# Antibody Mutations at an N-Acetyltransferase Interface

Target, a Streptomyces N-acetyltransferase (residues unprefixed): MTTTPPTTPPPLRTERLDFTPYRPEDEDHFVALLRNEVVCRWMGQDQVPEPDLRTLYKAIFTDVYPQRLFDAWGIWHEGAYIGHAECKKTGNVDGHELIAALLPEYWGKGFGTEVVHGLMRHAADNLGLKEVYGMVGAENEASLALCRRLNARHVRDVVGEDGTVTKMILIPLTDTA

Starting Fv (heavy chain H:, light chain L:, each numbered sequentially): VH: QVQLVQSGAEVKKPGSSVKVSCKASGGSISIRQISWVRQAPGQGLEWMGWIRPAKDKTNYAQKFQGRVIITADESSNTAYMELNSLKSEDTAVYYCAKFLSVNPRIILTTDDEYKDIWGQGTMVTVSS VL: DIVLTQTPLSLPVSLGDQASISCRSSQSLEDENIETLVHWYLQKPGQSPKLLIYKVSYRESGVPDRFSGSGSGTDFTLKISRVEAEDLGVYFCSQFNRNLQITFGAGTKLELK

Predicted starting complex, target first:
């Protein structure tokens, strides 16, 4: 009757990056990432007060991993934490979304593309999916350009209650299988 | 679980103002959009406006523009709706609500972002 | 302003009946490039409204599959395949449009014959 660790997603590896399931001691890394206003703006994420971020992080270990609600990882480059990734069902789409954020000092080095490719392989190989979605702010030109390189298709726009526009992007996975 | 708890019933005279509070628990209003909706006795629902506290943005229904002020105090996790120049036709139950988010981009999202949550309602009676 | 017209305003039923409620918009709510934000609520006496269906056809968590929504353009429908006692109350449709305005239909009272 000895308990086992909560079920975590499989670790992932790309050419340069490790996607590692979170541990309790990684909390400050996650908080620092999402306290960064520039990161949140690029993600289309509202600023979350720090106490709420810490509550969300702790829920990884009490809820997300034990109940297998969705996959979440820290992204590491040569031992340094550089970002966060999720692959999950949401209420935005009928399917799975890929969600990623990187610290600004790691932008412009091909890491964003590498993260998305790693998540796509996970979705295809580990979850058996034939497609995934991205919800991308209409003003996020870099992410939209990346989507075009992925043979992605614009499905429709979503106009939020405050007038912000998000593009619903479908990313086929047949080329990665 | 996020809950919205509103202030108690009020009786007001015509020409006065009312300010109804809506306190959130189990989650922060800072990252949420809080709407106000009223319902006169035996009548339908009227949306009055919303506030997005993190962005300090408001939007009002055209019918209430100039009479309604919606605010939030993030430190007390409370939203407020103030309706000025009250008339008898303003007699209604006033609800605060967090509508289902149509575009949530929240890392480690809880179920609450995909749910509609309503306060219990506050009866405001305007009579002389 | 977009006006939502619900019909009927009163719908008497027996338990087990199929019920159908219509919501018609004064302007098209459909844009091939933009998500249609039409929702359905149930309000029981003395209670706050509760969301049943969002984005035309998606059921809120915990809503029985006997509820279904459909529609496009100006015409939207809520159907209940077999009415149960817990389904009685007033049903409202709502819409959110590009003008950032929310409007509700006047309501349809589902009640026993």
């Amino acid at each position: 009757m000895t308990t086992t660790p909560p079920t975590t997603p499989p670790p992932l590896r790309t050419e340069r990056l490790d996607f590692t399931p979170y541990r309790p001691e990684d909390e400050d890394h996650f908080v620092a990432l999402l306290r960064n206003e520039v990161v949140c703006r690029w993600m289309g994420q509202d600023q979350v007060p720090e106490p709420d971020l810490r509550t969300l992080y702790k829920a990884i270990f009490t809820d997300v991993y034990p109940q297998r609600l969705f996959d979440a990882w820290g992204i590491w480059h040569e031992g340094a934490y550089i970002g966060h990734a999720e692959c999950k069902k949401t209420g935005n789409v009928d399917g799975h979304e890929l969600i990623a954020a990187l610290l600004p000092e790691y932008w412009g080095k091909g890491f964003g593309t590498e993260v998305v490719h790693g998540l796509m392989r996970h979705a295809a190989d580990n979850l058996g999916l034939k497609e995934v979605y991205g919800m991308v702010g209409a003003e996020n030109e870099a992410s939209l350009a990346l989507c075009r390189r992925l043979n992605a298709r614009h499905v429709r726009d979503v106009v939020g209650e405050d007038g912000t526009v998000t593009k619903m992007i479908l990313i086929p996975l047949t080329d990665t299988a | 679980q996020v809950q919205l708890v509103q202030s108690g019933a009020e009786v007001k005279k015509p020409g006065s103002s009312v300010k109804v509070s809506c306190k959130a628990s189990g989650g922060s209003i800072s990252i949420r959009q809080i709407s106000w909706v009223r319902q006169a006795p035996g009548q339908g629902l009227e949306w009055m406006g919303w506030i997005r506290p993190a962005k300090d943005k408001t939007n009002y229904a055209q019918k209430f523009q100039g009479r309604v002020i919606i605010t939030a105090d993030e430190s007390s996790n409370t939203a407020y709706m103030e309706l000025n120049s009250l008339k008898s036709e303003d007699t209604a139950v006033y609800y605060c609500a967090k509508f289902l988010s149509v575009n949530p981009r929240i890392i480690l999202t809880t179920d609450d972002e995909y749910k509609d949550i309503w306060g219990q309602g506050t009866m405001v009676t305007v009579s002389s | 302003d977009i006006v939502l017209t619900q019909t009927p305003l009163s719908l008497p039923v027996s338990l087990g009946d199929q019920a159908s409620i219509s919501c018609r918009s004064s302007q098209s709510l459909e844009d091939e490039n933009i998500e249609t934000l039409v929702h359905w609520y149930l309000q029981k006496p003395g209670q706050s409204p509760k969301l049943l269906i969002y984005k035309v056809s998606y059921r809120e968590s915990g809503v029985p599959d006997r509820f279904s929504g459909s529609g496009s353009g100006t015409d939207f429908t809520l159907k209940i395949s077999r009415v149960e006692a817990e389904d009685l109350g007033v049903y409202f449709c709502s819409q959110f449009n590009r003008n950032l305005q929310i409007t509700f239909g006047a309501g349809t009272k589902l009640e026993l014959k």

All structures and binding outcomes here were computed, and none was measured.

## Variant 1

With H:I31->L and L:I34->V, the antibody was expected to bind about as well as the parent sequence. In CDR-H1, leucine kept isoleucine's packing on V48 and also reached L56. In CDR-L1, either side chain only grazed R156, D157 and V159. These conservative mutations were not kept.

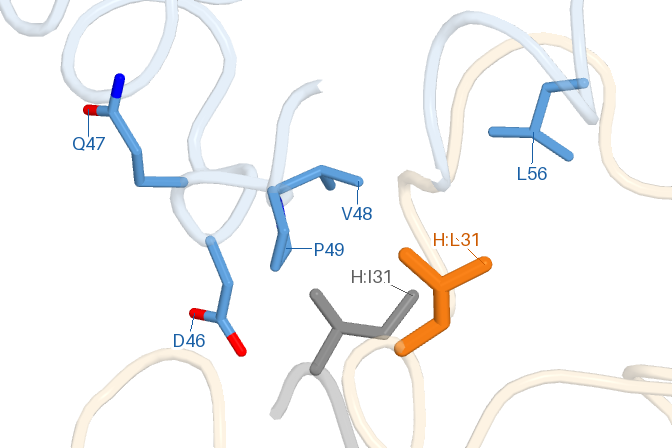
H:I31->L near target V48, P49 and L56, with the old side chain gray, the new one orange and target residues blue. Dashes in these pictures mark polar contacts in a single prediction; the text follows the consensus of the predictions, so the two can differ.

## Variant 2

H:P104->T, L:E32->F and L:N33->K gave what was expected to be a much weaker binder. Originally, H:P104 in CDR-H3 brushed N92, L:E32 had no stable contact, and L:N33 hydrogen-bonded to D157, backbone to backbone. The variant could not be placed reliably, leaving the cause unclear.

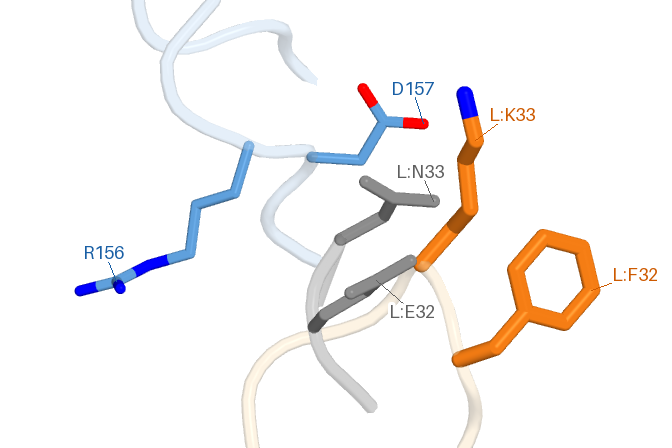
L:N33->K and L:E32->F beside target R156 and D157.

## Variant 3

The variant carrying H:S28->K and L:E35->Y was expected to be a weaker binder. Lysine in CDR-H1 merely rested against D52, where serine had made a hydrogen bond. Tyrosine kept the backbone bond to D157 and added packing on M168, but lacked glutamate's salt bridge to R156. The extra packing may not have repaid the lost polar contacts.

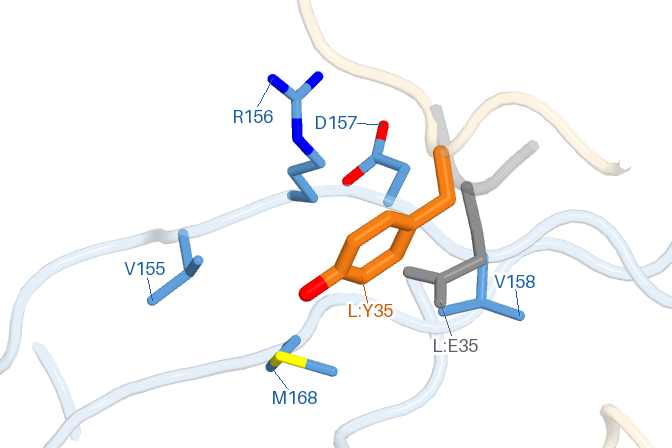
L:E35->Y near target R156, D157, V158 and M168.

## Variant 4

H:P104->T, L:I34->T and L:L37->M left predicted binding essentially unchanged, and the parent sequence stayed. All three positions remained peripheral, H:T104 near N92 and the CDR-L1 pair near V159. Tolerance of H:T104 here suggested that the light-chain mutations had contributed to the decline in variant 2.

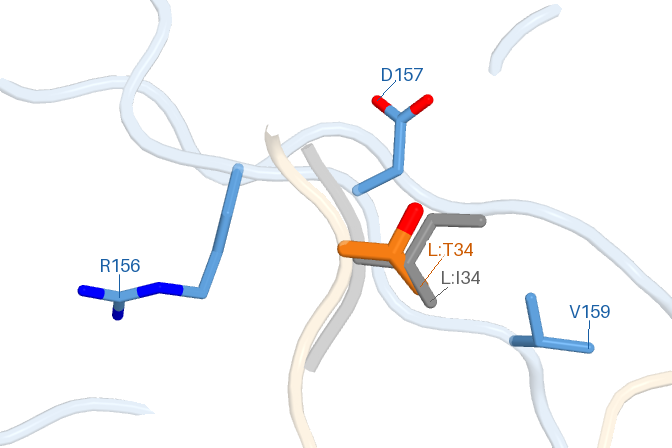
L:I34->T beside target R156, D157 and V159.

## Variant 5

A binder of similar strength was expected from H:Q33->H and H:N103->T. Histidine in CDR-H1 lay against E161, as glutamine had. Threonine lost asparagine's hydrogen bond to T166, but packed on V158 and T166 and bonded to N92 through its backbone. The exchange seemed even, and neither mutation was retained.

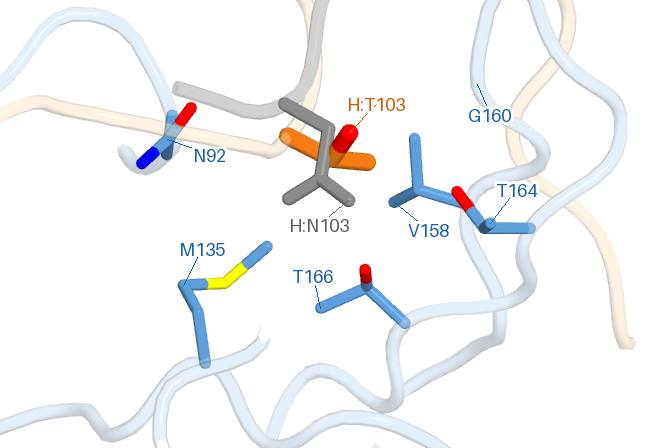
H:N103->T among target N92, V158 and T166.

## Variant 6

H:K55->R, H:P104->S and H:Y114->Q produced what was expected to be a stronger binder. In CDR-H2, lysine had paired only with D46, whereas arginine's broad guanidinium group bridged D46 and D162. Serine, which has the backbone NH that proline lacks, made a backbone hydrogen bond to N92. In CDR-H3, glutamine bonded to the backbone of G91, where tyrosine had only packed, although L:K55 lost its own bond there.

Better polar pairing plausibly explained the gain, but no single mutation could be credited. This became the parent sequence.

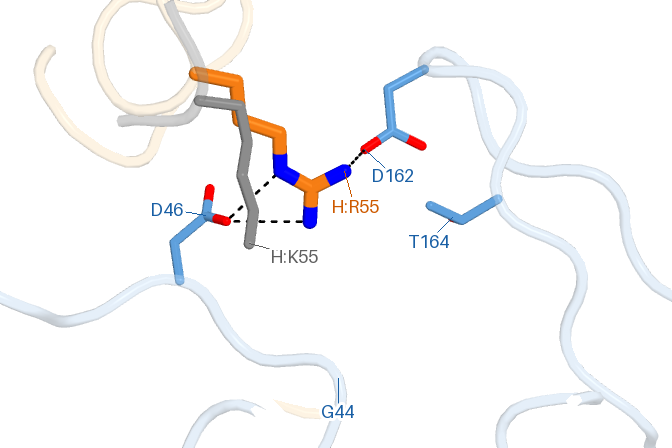
H:K55->R with target D46 and D162.

## Variant 7

After H:R105->M, H:L108->T and L:Y54->Q, a much weaker binder was expected. H:L108 had filled a hydrophobic pocket formed by F30, L56, I60, F70 and H84, while small, polar threonine only skimmed F70 and K88. Methionine lost arginine's bonds to the M43 and M135 backbones, and the framework glutamine lost tyrosine's hold on G91. Neighboring CDR-H3 contacts shifted too, suggesting a poorly anchored loop.

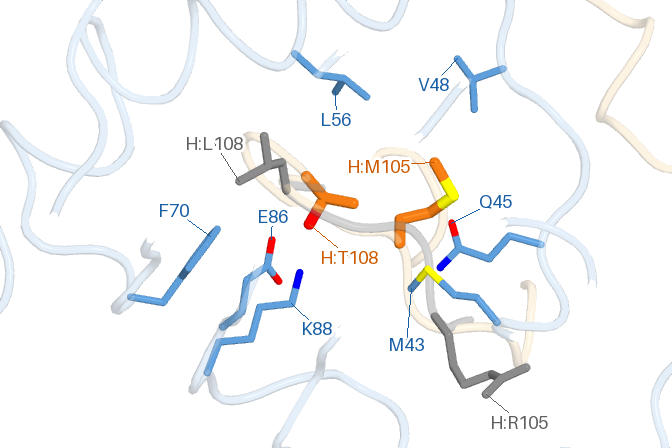
H:L108->T and H:R105->M near target M43, L56, F70 and K88.

## Variant 8

L:K55->V with L:L100->Q was also expected to bind far more weakly. The CDR-L2 lysine had bonded to the backbone of N92, which a valine side chain cannot do, and the CDR-L3 leucine had covered D162 and G163. Either loss might have mattered, but no dependable pose emerged.

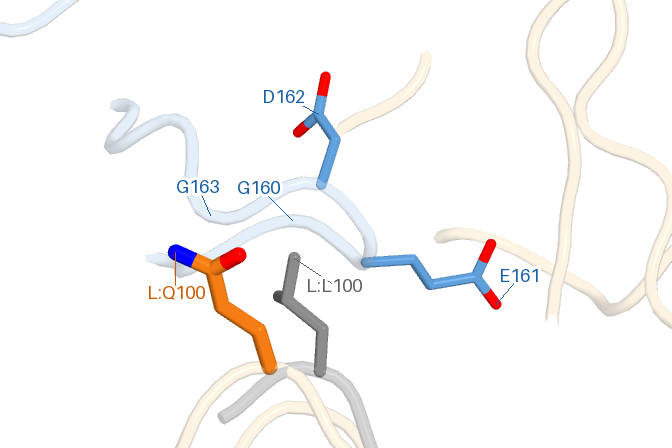
L:L100->Q beside target E161, D162 and G163.

## Variant 9

Combining H:S101->L, H:R105->L and L:K55->R made for a much weaker expected binder. H:L101 packed on E161, which serine had hardly reached, and L:R55 bonded to the G91 backbone as well as N92, while L:Y54 lost its G91 bond. H:L105 lay against Q45, without arginine's bonds to M43 and M135. Removing that hydrogen-bond donor was a plausible cause.

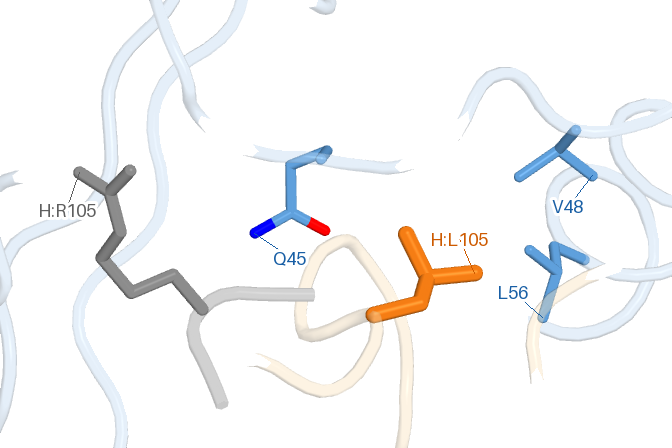
H:R105->L near target Q45, V48 and L56, with the old binder overlaid on the new pose.

## Variant 10

With H:R52->K and H:T109->A, the antibody was expected to be a stronger binder. Lysine in CDR-H2 preserved the salt bridges to D46 and D162, and alanine preserved the backbone bond to K88, so the mutated residues' own contacts did not explain the gain.

Elsewhere, H:N103 gained hydrogen bonds to T164, and H:R105 exchanged packing on M135 for a salt bridge to E97, while L:Y54 lost its G91 bond. CDR-H3 may have settled more favorably. Both mutations entered the parent sequence.

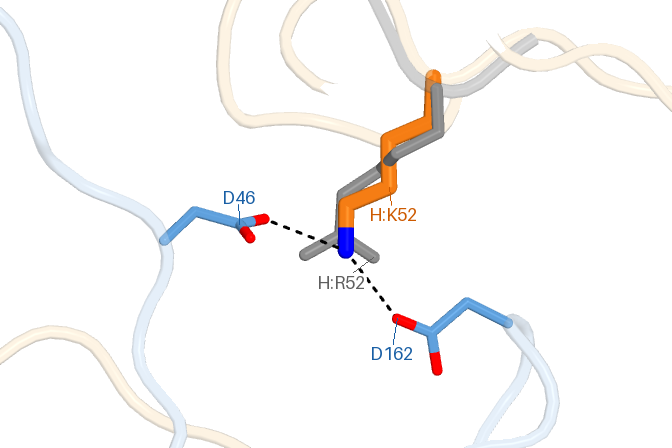
H:R52->K with target D46 and D162.

## Variant 11

H:I106->R, L:N33->G and L:L100->A were together expected to give a far weaker binder. Arginine added packing on Q45, and the backbone bonds from H:106 to K88 and L:33 to D157 survived. Alanine, however, was too short to cover D162 and G163. H:K52 also lost D46, and H:N103 lost bonds to N92 and T164, so the disturbance apparently spread.

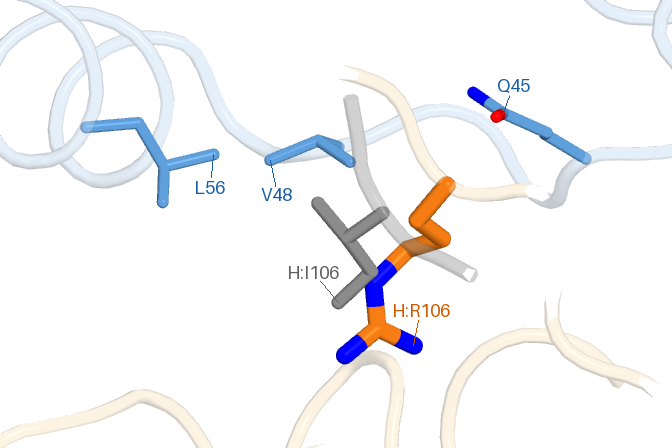
H:I106->R near target Q45, V48 and L56.

## Variant 12

Much weaker binding was likewise expected for H:R105->I, H:I106->R and L:L100->A. Isoleucine lay on V48, away from E97 and I99, and the new H:R106 took over the E97 salt bridge. Alanine again left D162 and G163 uncovered, and the links from H:K52 to D46 and H:N103 to N92 disappeared. Restoring the charge pair from next door was evidently not enough in this combination.

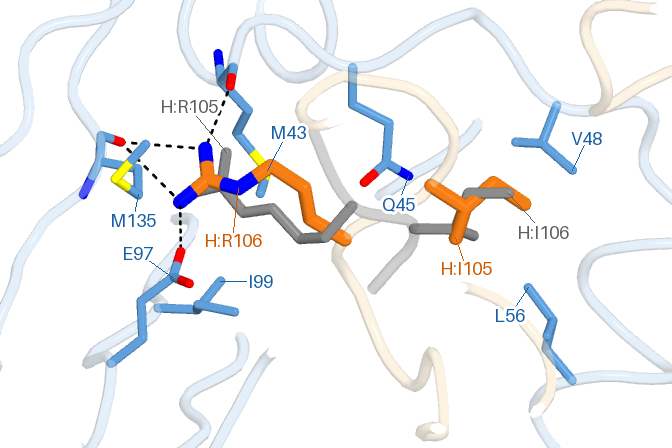
H:I106->R and H:R105->I near target V48, E97 and I99.

## Variant 13

The variant with H:L108->F, L:F96->M and L:L100->F was expected to be a far weaker binder. Phenylalanine may have overfilled the pocket that held H:L108, while the CDR-L3 mutations altered the side chains lying along V159 to G163. Without a trustworthy pose, this remained conjecture.

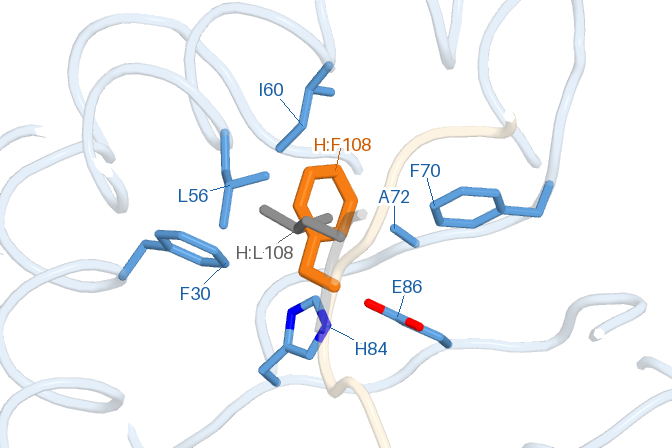
H:L108->F among target F30, L56, I60, F70 and H84.

## Variant 14

A weaker binder was expected from H:R105->L and H:L108->V. H:L105 still packed on I99 but could not pair with E97. Valine kept F30, L56, I60 and the backbone bond to E86, yet fell short of Y57, F70 and H84. Hydrophobicity apparently could not substitute for charge and reach.

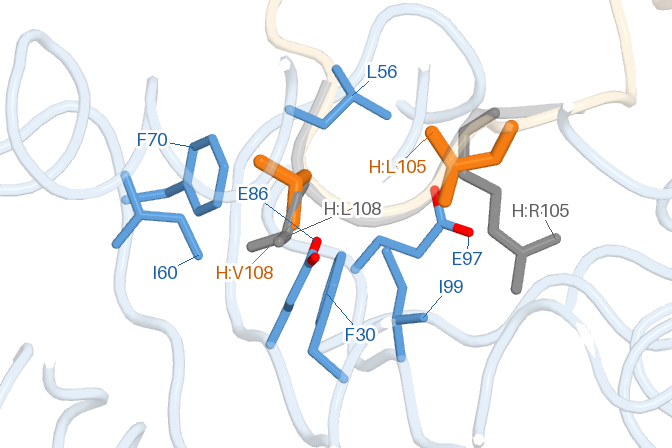
H:L108->V and H:R105->L near target F30, F70, E97 and I99.

## What the predictions favor

Variant 10 was the best overall, carrying H:R52->K, H:K55->R, H:P104->S, H:T109->A and H:Y114->Q. It was expected to be a much stronger binder than the starting Fv, with moderate confidence in the modelled interface.

Final sequence: VH: QVQLVQSGAEVKKPGSSVKVSCKASGGSISIRQISWVRQAPGQGLEWMGWIKPARDKTNYAQKFQGRVIITADESSNTAYMELNSLKSEDTAVYYCAKFLSVNSRIILATDDEQKDIWGQGTMVTVSS VL: DIVLTQTPLSLPVSLGDQASISCRSSQSLEDENIETLVHWYLQKPGQSPKLLIYKVSYRESGVPDRFSGSGSGTDFTLKISRVEAEDLGVYFCSQFNRNLQITFGAGTKLELK

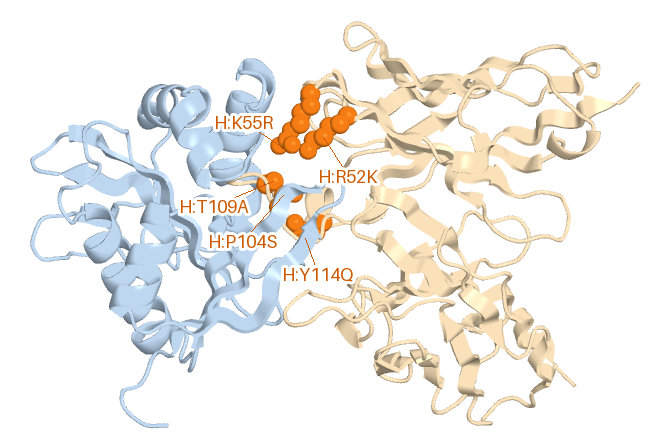
The final complex, with the target pale blue, the binder pale orange and side chains differing from the start as orange spheres.

Because mutations came in groups, individual preferences are inferred. The predictions favor a hydrophobic CDR-H3 anchor, with H:I107 against F30, M43 and I99 and leucine at H:108 filling the adjoining pocket. Around it, they favor arginine at H:105 for E97, basic residues at H:52 and H:55 for D46 and D162, and hydrogen bonds from H:N103, H:S104 and H:Q114 to T164, N92 and G91. On the light chain, they favor glutamate at L:35 for R156 and leucine at L:100 over D162 and G163.

The changes to avoid are nonpolar residues at H:105, arginine at H:106, resizing H:108 and replacing L:L100, each of which appeared only in variants predicted to bind more weakly.